The target was a type III toxin-antitoxin system ToxN/AbiQ family toxin from Coriobacteriia.

Target sequence: MNSKIVFLTNSFYQDHPNPPFKEMEQKQNRPYIVFLVEIEGHTWAIPFRSHIRHRHAFFTDAKNKCGIDYSKAVVVDKPEYIDQQVRPHLRQNEYEALRGNEFAVQKGFEKYIKLYKRAVRSGHPRYQSLIKYSTLQNYDL

Starting nanobody, numbered sequentially along the chain: QLQLVESGGGLVQAGGSMRLSCAASRNIIIYTTGWHRQAPGKQRELVAKIGLLSIDYADSVKGRFTISRDNTKNTVYLQMNSLKVEDTAVYYCAALRRREDEEYWGQGTQVTVSS

Structure prediction before any mutation:
Amino acid sequence: MNSKIVFLTNSFYQDHPNPPFKEMEQKQNRPYIVFLVEIEGHTWAIPFRSHIRHRHAFFTDAKNKCGIDYSKAVVVDKPEYIDQQVRPHLRQNEYEALRGNEFAVQKGFEKYIKLYKRAVRSGHPRYQSLIKYSTLQNYDL
Amino acid sequence: QLQLVESGGGLVQAGGSMRLSCAASRNIIIYTTGWHRQAPGKQRELVAKIGLLSIDYADSVKGRFTISRDNTKNTVYLQMNSLKVEDTAVYYCAALRRREDEEYWGQGTQVTVSS
Repeated sequence: MNSKIVFLTNSFYQDHPNPPFKEMEQKQNRPYIVFLVEIEGHTWAIPFRSHIRHRHAFFTDAKNKCGIDYSKAVVVDKPEYIDQQVRPHLRQNEYEALRGNEFAVQKGFEKYIKLYKRAVRSGHPRYQSLIKYSTLQNYDL
Repeated sequence: QLQLVESGGGLVQAGGSMRLSCAASRNIIIYTTGWHRQAPGKQRELVAKIGLLSIDYADSVKGRFTISRDNTKNTVYLQMNSLKVEDTAVYYCAALRRREDEEYWGQGTQVTVSS
């Protein structure tokens, strides 16, 4: 389980500046903890965030709106982007919420990708915010 | 600024195989990358392109050519099998991001297929 909960390295953020990478969280002095999933031959890193104000997440602490935010997922395509030495520390309640639910996280993210793709294809104004605030807009899906 | 450098071209007999490489100067994960070719006196045409979850080929090369991408090396490849004289052209690597109107091209590599 803990092998999927990692930090991304400084080289990841150096290689993914904004611009051109939209909606990607930028590190100032501390790395974000991410959850790794594999989809169609690509490793995705999905960040843990607090005060999430939308429903596109796996909530590890719903009371405080903390969880794995699907809308900020990024592709990690080089092994040097994953910190192999420093392990993140999750709060115990968040760790317990994740135990046994790794598959649910992956399926939730797959569902989010499908929703995003439908939203782009439809072109309907109701989806403008979903698209604008998603890191998925960076990729040719 | 993204720089693209092709390599691997040359002379090959019909029926043979050749692999082209395109090295990018930085991360290409946000680009649709691919290969175009231009024969003498003809317009440049798409050969193959690869995005994150999509691959497309020109009808004339389907089943014979395979595009792939190695993101760890920032490199796009074109494996060309069962080559025909009509595949003779300058092959250009391209990277584009349509929503941002970004378009980058390599200098090209010559592929010559002899009968």

Every structure and outcome here reflects a computed view of the interface, not a laboratory measurement.

The first candidate, Arg26→Asn with Ile30→Val in CDR1, was predicted to bind far more strongly than the starting nanobody, which could not be placed reliably on the target. Binder Val30 lay against target Asn138 and Tyr139 and formed a backbone-to-backbone hydrogen bond with target Asp140. Binder Asn26 made no lasting contact. The smaller valine may have fitted this target loop more easily, although the two mutations were not separated. This became the working design.

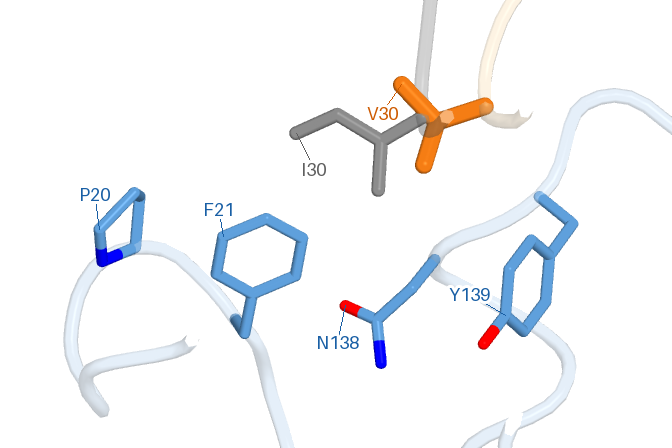
Ile30→Val near target Phe21, Asn138 and Tyr139, with the old side chain in gray, the new one in orange and target residues in blue. Only one of the repeated predictions is pictured each time, with dashes for its possible hydrogen bonds; the discussion ignores those that don't recur across predictions.

Next came Val30→Arg, Tyr31→Arg, Thr32→Tyr and Leu53→Tyr, and modelled binding worsened sharply. In the working design, binder Val30 and Thr32 had hydrogen-bonded to target Asp140, while binder Leu53 rested on target Glu40 and Leu141. The candidate had no dependable binding mode. Bulky side chains at positions 30 and 32 may have crowded the target loop, but no single mutation could be blamed.

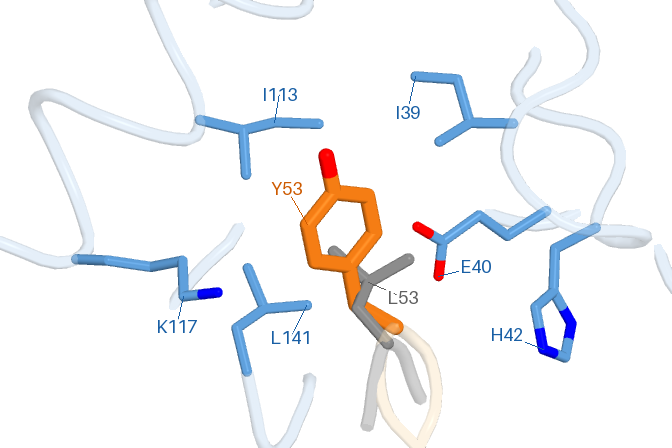
Leu53→Tyr near target Glu40, His42, Ile113 and Leu141.

For the CDR3 candidate with Arg98→Lys and Arg99→Ser, predicted affinity fell far below that of the working design. Binder Arg98 had held target Asp140 through a salt bridge and a backbone hydrogen bond, and binder Arg99 had leaned on target Gln137. No convincing complex remained. Lysine keeps the charge but lacks arginine's reach and forked hydrogen-bonding group, and serine offers little packing surface, so either loss could have mattered.

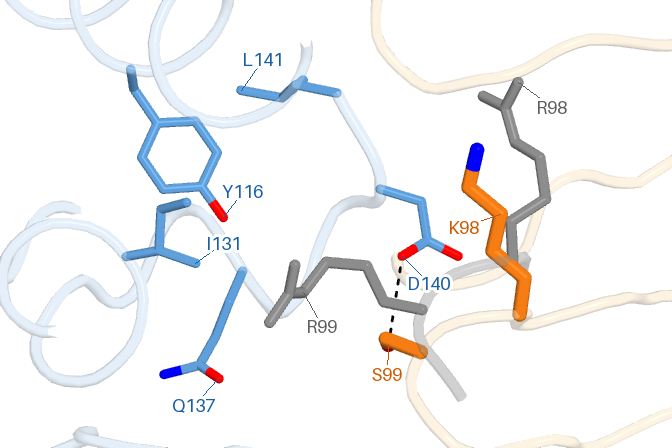
Arg98→Lys and Arg99→Ser beside target Tyr116, Gln137 and Asp140.

Thr32→Arg, Leu52→Arg, Arg97→Leu and Arg99→Ser were together predicted to reduce affinity greatly. Binder Leu52 had nestled among target His42, Trp44, Val75, Tyr139 and Leu141, and binder Arg97 had hydrogen-bonded to the backbone of target Asn138. The candidate's placement was uncertain. A charge in that largely hydrophobic pocket was plausibly costly, as was the loss of the hydrogen-bonding side chain at position 97.

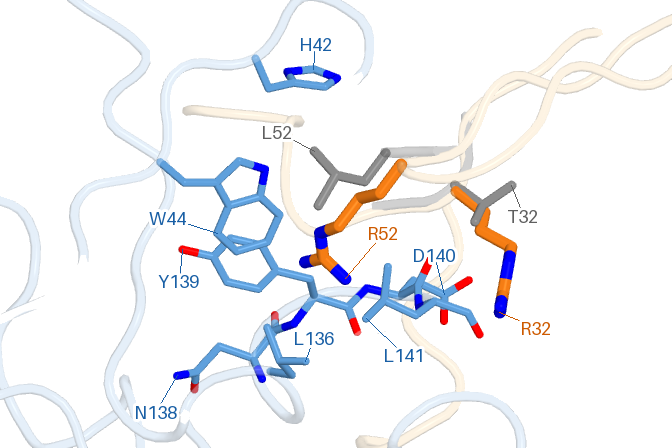
Leu52→Arg and Thr32→Arg, superimposed on the working design's pose, with target His42, Trp44, Tyr139 and Asp140.

With Glu100→Tyr and Asp101→Gly in CDR3, computed binding improved. Binder Glu100 had formed a salt bridge with target Lys22, whereas the tyrosine hydrogen-bonded to both the backbone and the side chain of Gln137, in a target helix. Binder residue 101 had no stable contact before or after. The new bonds may have outweighed the salt bridge, though glycine's flexibility or the reduced negative charge could also have helped. Both mutations entered the working design.

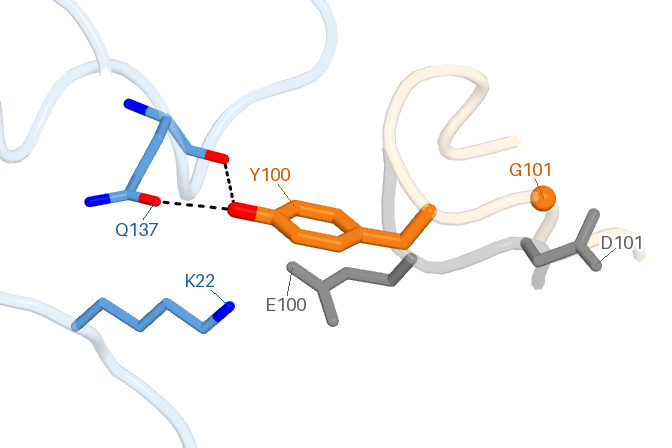
Glu100→Tyr and Asp101→Gly with target Lys22 and Gln137.

For Thr32→Ala with Tyr100→Asp, expected affinity dropped steeply. Binder Ala32 still touched target Asp140 but lacked threonine's hydrogen bond, and binder Asp100 traded the bonds to target Gln137 for a salt bridge with target Lys22.

Elsewhere, binder Val30, Arg69 and Arg97 lost hydrogen bonds to target Asp140, His42 and Asn138, respectively. New packing by binder Ile29 and Val30, and a backbone bond from binder Leu52 to target Asp140, apparently did not compensate.

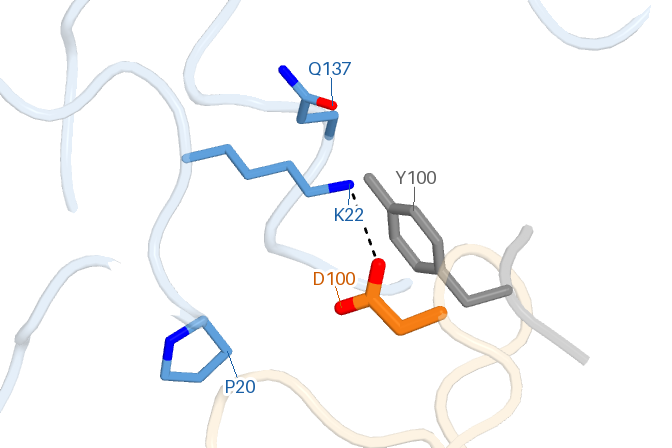
Tyr100→Asp with target Pro20, Lys22 and Gln137.

Leu53→Phe, Leu96→Val, Arg99→Leu and Tyr100→Leu were predicted to enhance affinity over the working design. In CDR2, binder Phe53 kept leucine's contacts with target Glu40 and Leu141 and added target His42 and Ile113. Binder Leu99 packed against the target's helical Val120 and Gln137, where arginine had by then made only glancing contacts. Binder residue 96 grazed target Asp140 in either form.

Binder Leu100 gave up tyrosine's hydrogen bonds, and binder Arg69 lost its bond to target His42. Broader nonpolar packing probably more than repaid these losses, though no mutation was tested alone. All four were carried forward.

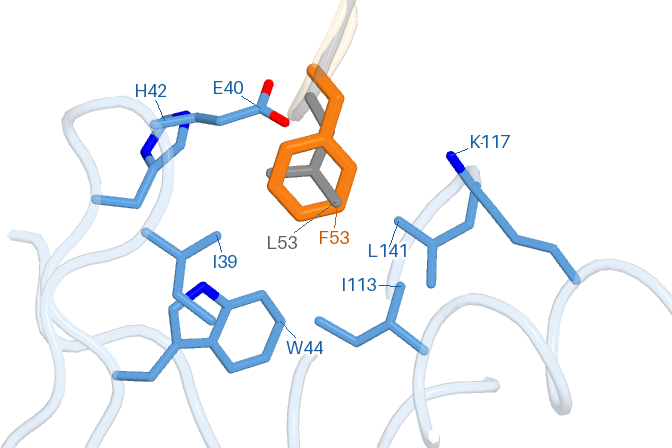
Leu53→Phe among target Glu40, His42, Ile113 and Leu141.

The next candidate combined Val30→Ile, Ile55→Thr, Val96→Ile and Arg97→Asn, and its modelled binding was much worse, with no trustworthy docked position. Binder residues 55 and 96 had made little or no contact, whereas Val30 and Arg97 had both engaged the target loop around Asn138. Asparagine may have been too short to replace arginine's hydrogen bond to that backbone, and isoleucine may have fitted less well than valine at position 30.

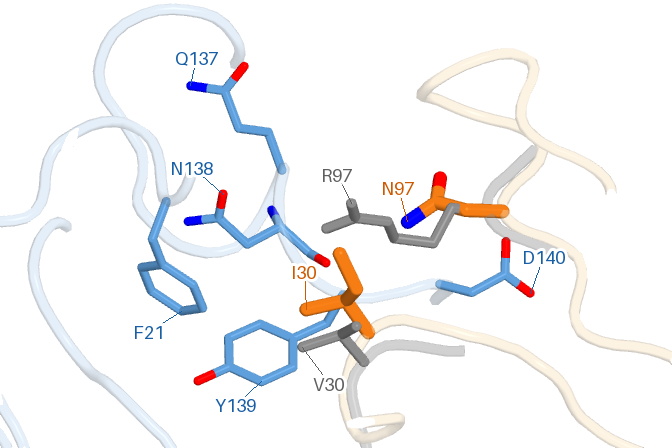
Val30→Ile and Arg97→Asn, overlaid on the working design's pose, near target Phe21, Asn138, Tyr139 and Asp140.

For Asn27→Tyr with Leu52→Asn, predicted affinity fell sharply. Binder Asn27 had only skimmed target Asp15, His16 and Tyr81, while binder Leu52 had occupied the hydrophobic pocket and made a backbone hydrogen bond to target His42. The candidate could not be positioned with confidence. A polar amide probably suited that pocket poorly, although the added bulk at position 27 could have contributed.

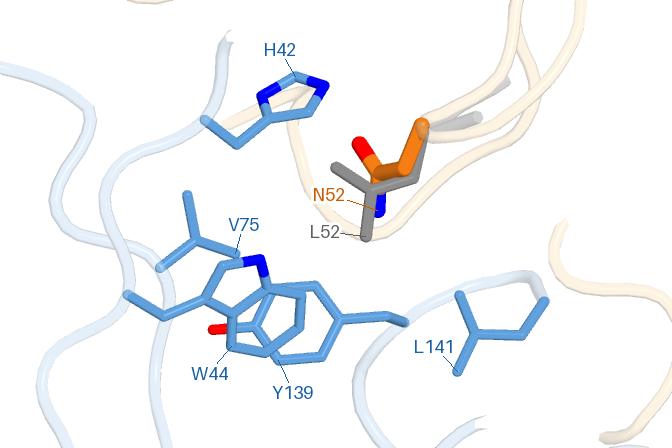
Leu52→Asn, placed on the working design's pose, among target His42, Trp44, Val75, Tyr139 and Leu141.

Tyr31→Arg with Thr32→Gln was expected to weaken binding greatly. Binder Tyr31 had scarcely reached target Asp140, but binder Thr32 had both packed against it and hydrogen-bonded to it. No reliable complex emerged, despite the positive charge added near that aspartate. Glutamine can also donate hydrogen bonds, so its greater length may have been the difficulty, unless the lost aromatic ring mattered indirectly.

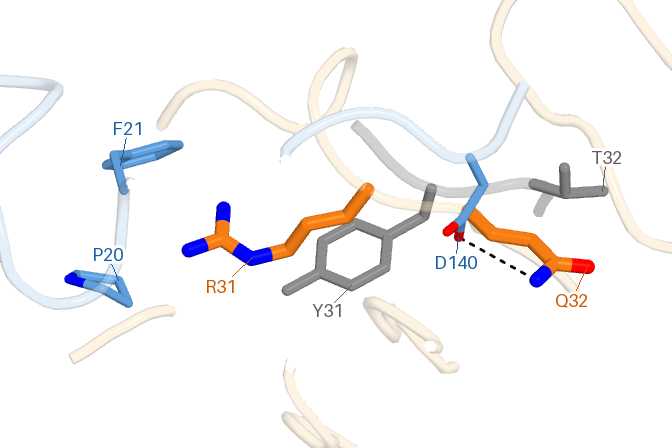
Tyr31→Arg and Thr32→Gln near target Pro20, Phe21 and Asp140.

When Leu52→Ile, Phe53→Ser, Val96→Tyr and Arg97→His were combined, computed binding deteriorated severely and the binding mode became unclear. Isoleucine branches closer to the backbone than leucine and may have fitted the pocket differently. Serine lacked the surface that binder Phe53 had offered target His42 and Ile113, and histidine may not have reached target Asn138. These effects could not be separated from each other or from the larger residue 96.

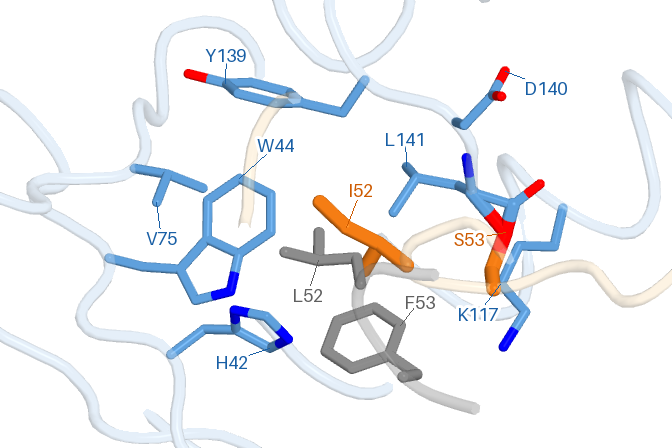
Leu52→Ile and Phe53→Ser with target His42, Trp44, Tyr139 and Leu141.

For Asn27→Ser with Leu99→Ile, modelled affinity sank well below that of the working design. Binder Ile99 kept leucine's packing against target Val120 but not against target Gln137. Binder Ser27 brushed target Asp77 in place of asparagine's equally faint contacts, and binder Ile29 gained packing with target Val75. These modest shifts did not explain so large a drop.

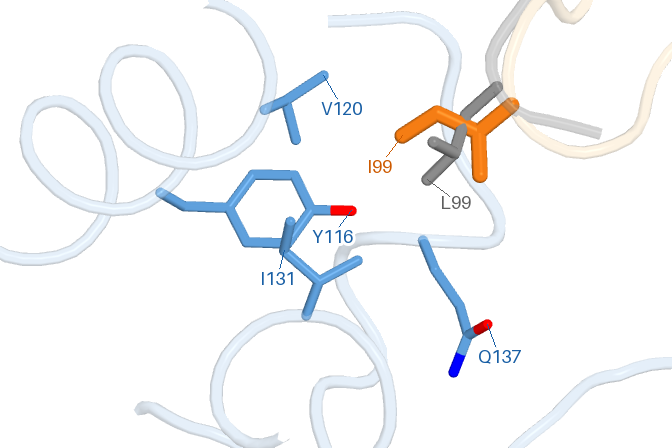
Leu99→Ile beside target Tyr116, Val120, Ile131 and Gln137.

Ile29→Asp with Leu52→Phe was predicted to reduce affinity by a wide margin, leaving no well-defined complex. Binder Ile29 had lightly touched target His42, Val75, Asp77 and Tyr139, so an aspartate there may have been repelled by target Asp77. Phenylalanine kept binder position 52 hydrophobic but may have been too large for the space leucine had filled.

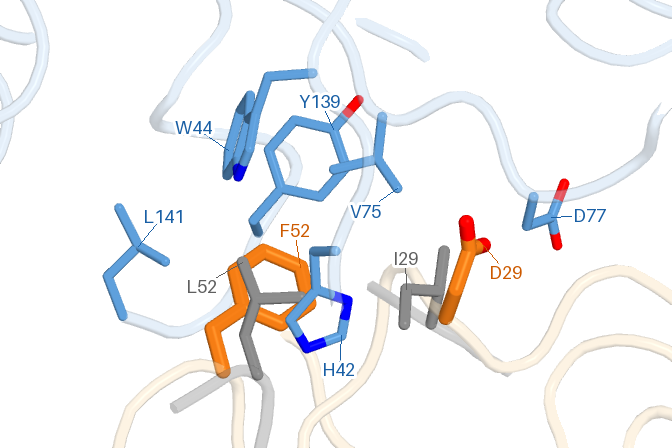
Leu52→Phe and Ile29→Asp near target His42, Trp44, Val75 and Asp77.

Val30→Ile and Val96→Ile were then tried as a pair, and predicted binding worsened. Binder Ile30 retained valine's packing and backbone hydrogen bond and also reached target Phe21, while binder residue 96 still only grazed target Asp140. No lost contact accounted for the decline, though the extra bulk at either position may have introduced some strain.

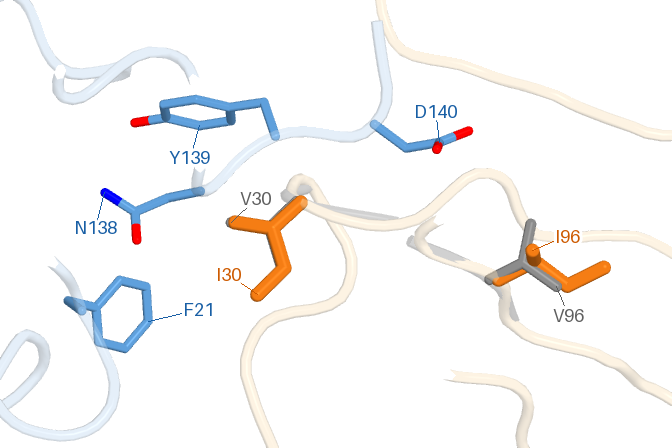
Val30→Ile and Val96→Ile with target Phe21, Asn138, Tyr139 and Asp140.

For Val96→Ile with Leu99→Gly, computed affinity fell relative to the working design. Binder Gly99 lost leucine's packing against target Val120 and Gln137 and, like residue 96, merely brushed target Asp140. Binder Phe53 gained contact with target Lys117. Losing the leucine side chain was a plausible cost, but Val96→Ile, shared with the previous candidate, could also have been responsible.

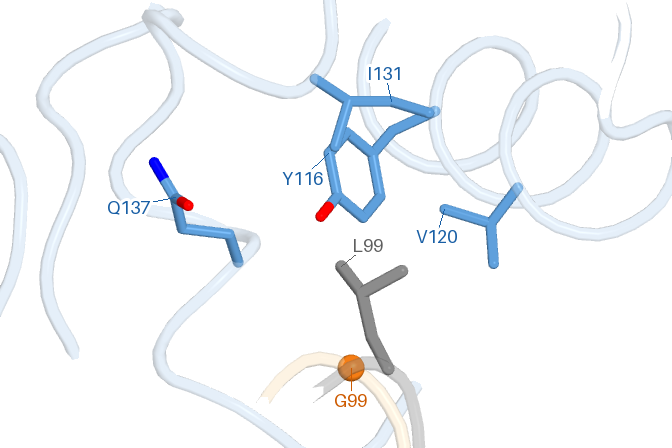
Leu99→Gly beside target Tyr116, Val120, Ile131 and Gln137.

The best design overall was the seventh candidate, which had a confidently modelled interface and was predicted to bind far better than the start. Relative to the starting nanobody, it carried Arg26→Asn, Ile30→Val, Leu53→Phe, Leu96→Val, Arg99→Leu, Glu100→Leu and Asp101→Gly.

Final sequence: QLQLVESGGGLVQAGGSMRLSCAASNNIIVYTTGWHRQAPGKQRELVAKIGLFSIDYADSVKGRFTISRDNTKNTVYLQMNSLKVEDTAVYYCAAVRRLLGEEYWGQGTQVTVSS

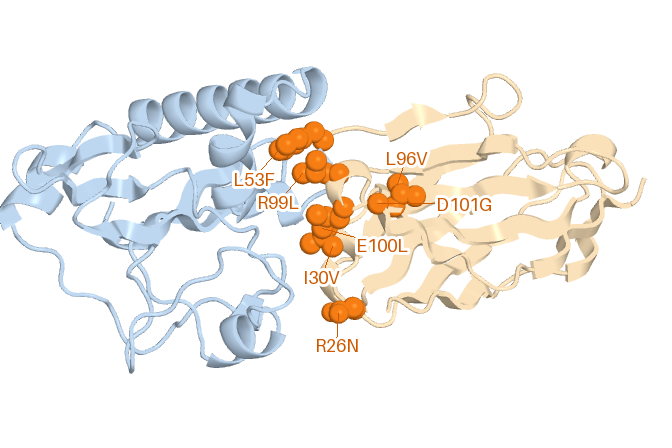
The final complex, with the target in pale blue, the binder in pale orange and side chains that differ from the start as orange spheres.

The predictions favored a binder that gripped the target's Asn138–Leu141 loop with all three CDRs. In CDR1, that meant a compact valine at position 30, pairing its backbone with target Asp140, and a small hydrogen-bonding threonine at 32. In CDR2, it meant leucine at 52 for the pocket around target Trp44 and Tyr139, and phenylalanine at 53 to reach target His42 and Ile113. In CDR3, it meant arginine at 97 for the backbone of target Asn138, arginine at 98 for the charge of target Asp140, and leucine at 99 against target Val120 and Gln137. Binder framework residue Asn71 added packing against target Asp77.

The predictions disfavored candidates that enlarged binder residues 30, 32 or 96, removed the hydroxyl at 32, put a charged, polar or differently shaped residue at 52, replaced either arginine at 97 or 98, placed serine, glycine or isoleucine at 99, or put an acid at 29 or 100. Because every candidate carried several mutations, each of these preferences remained an inference from combinations.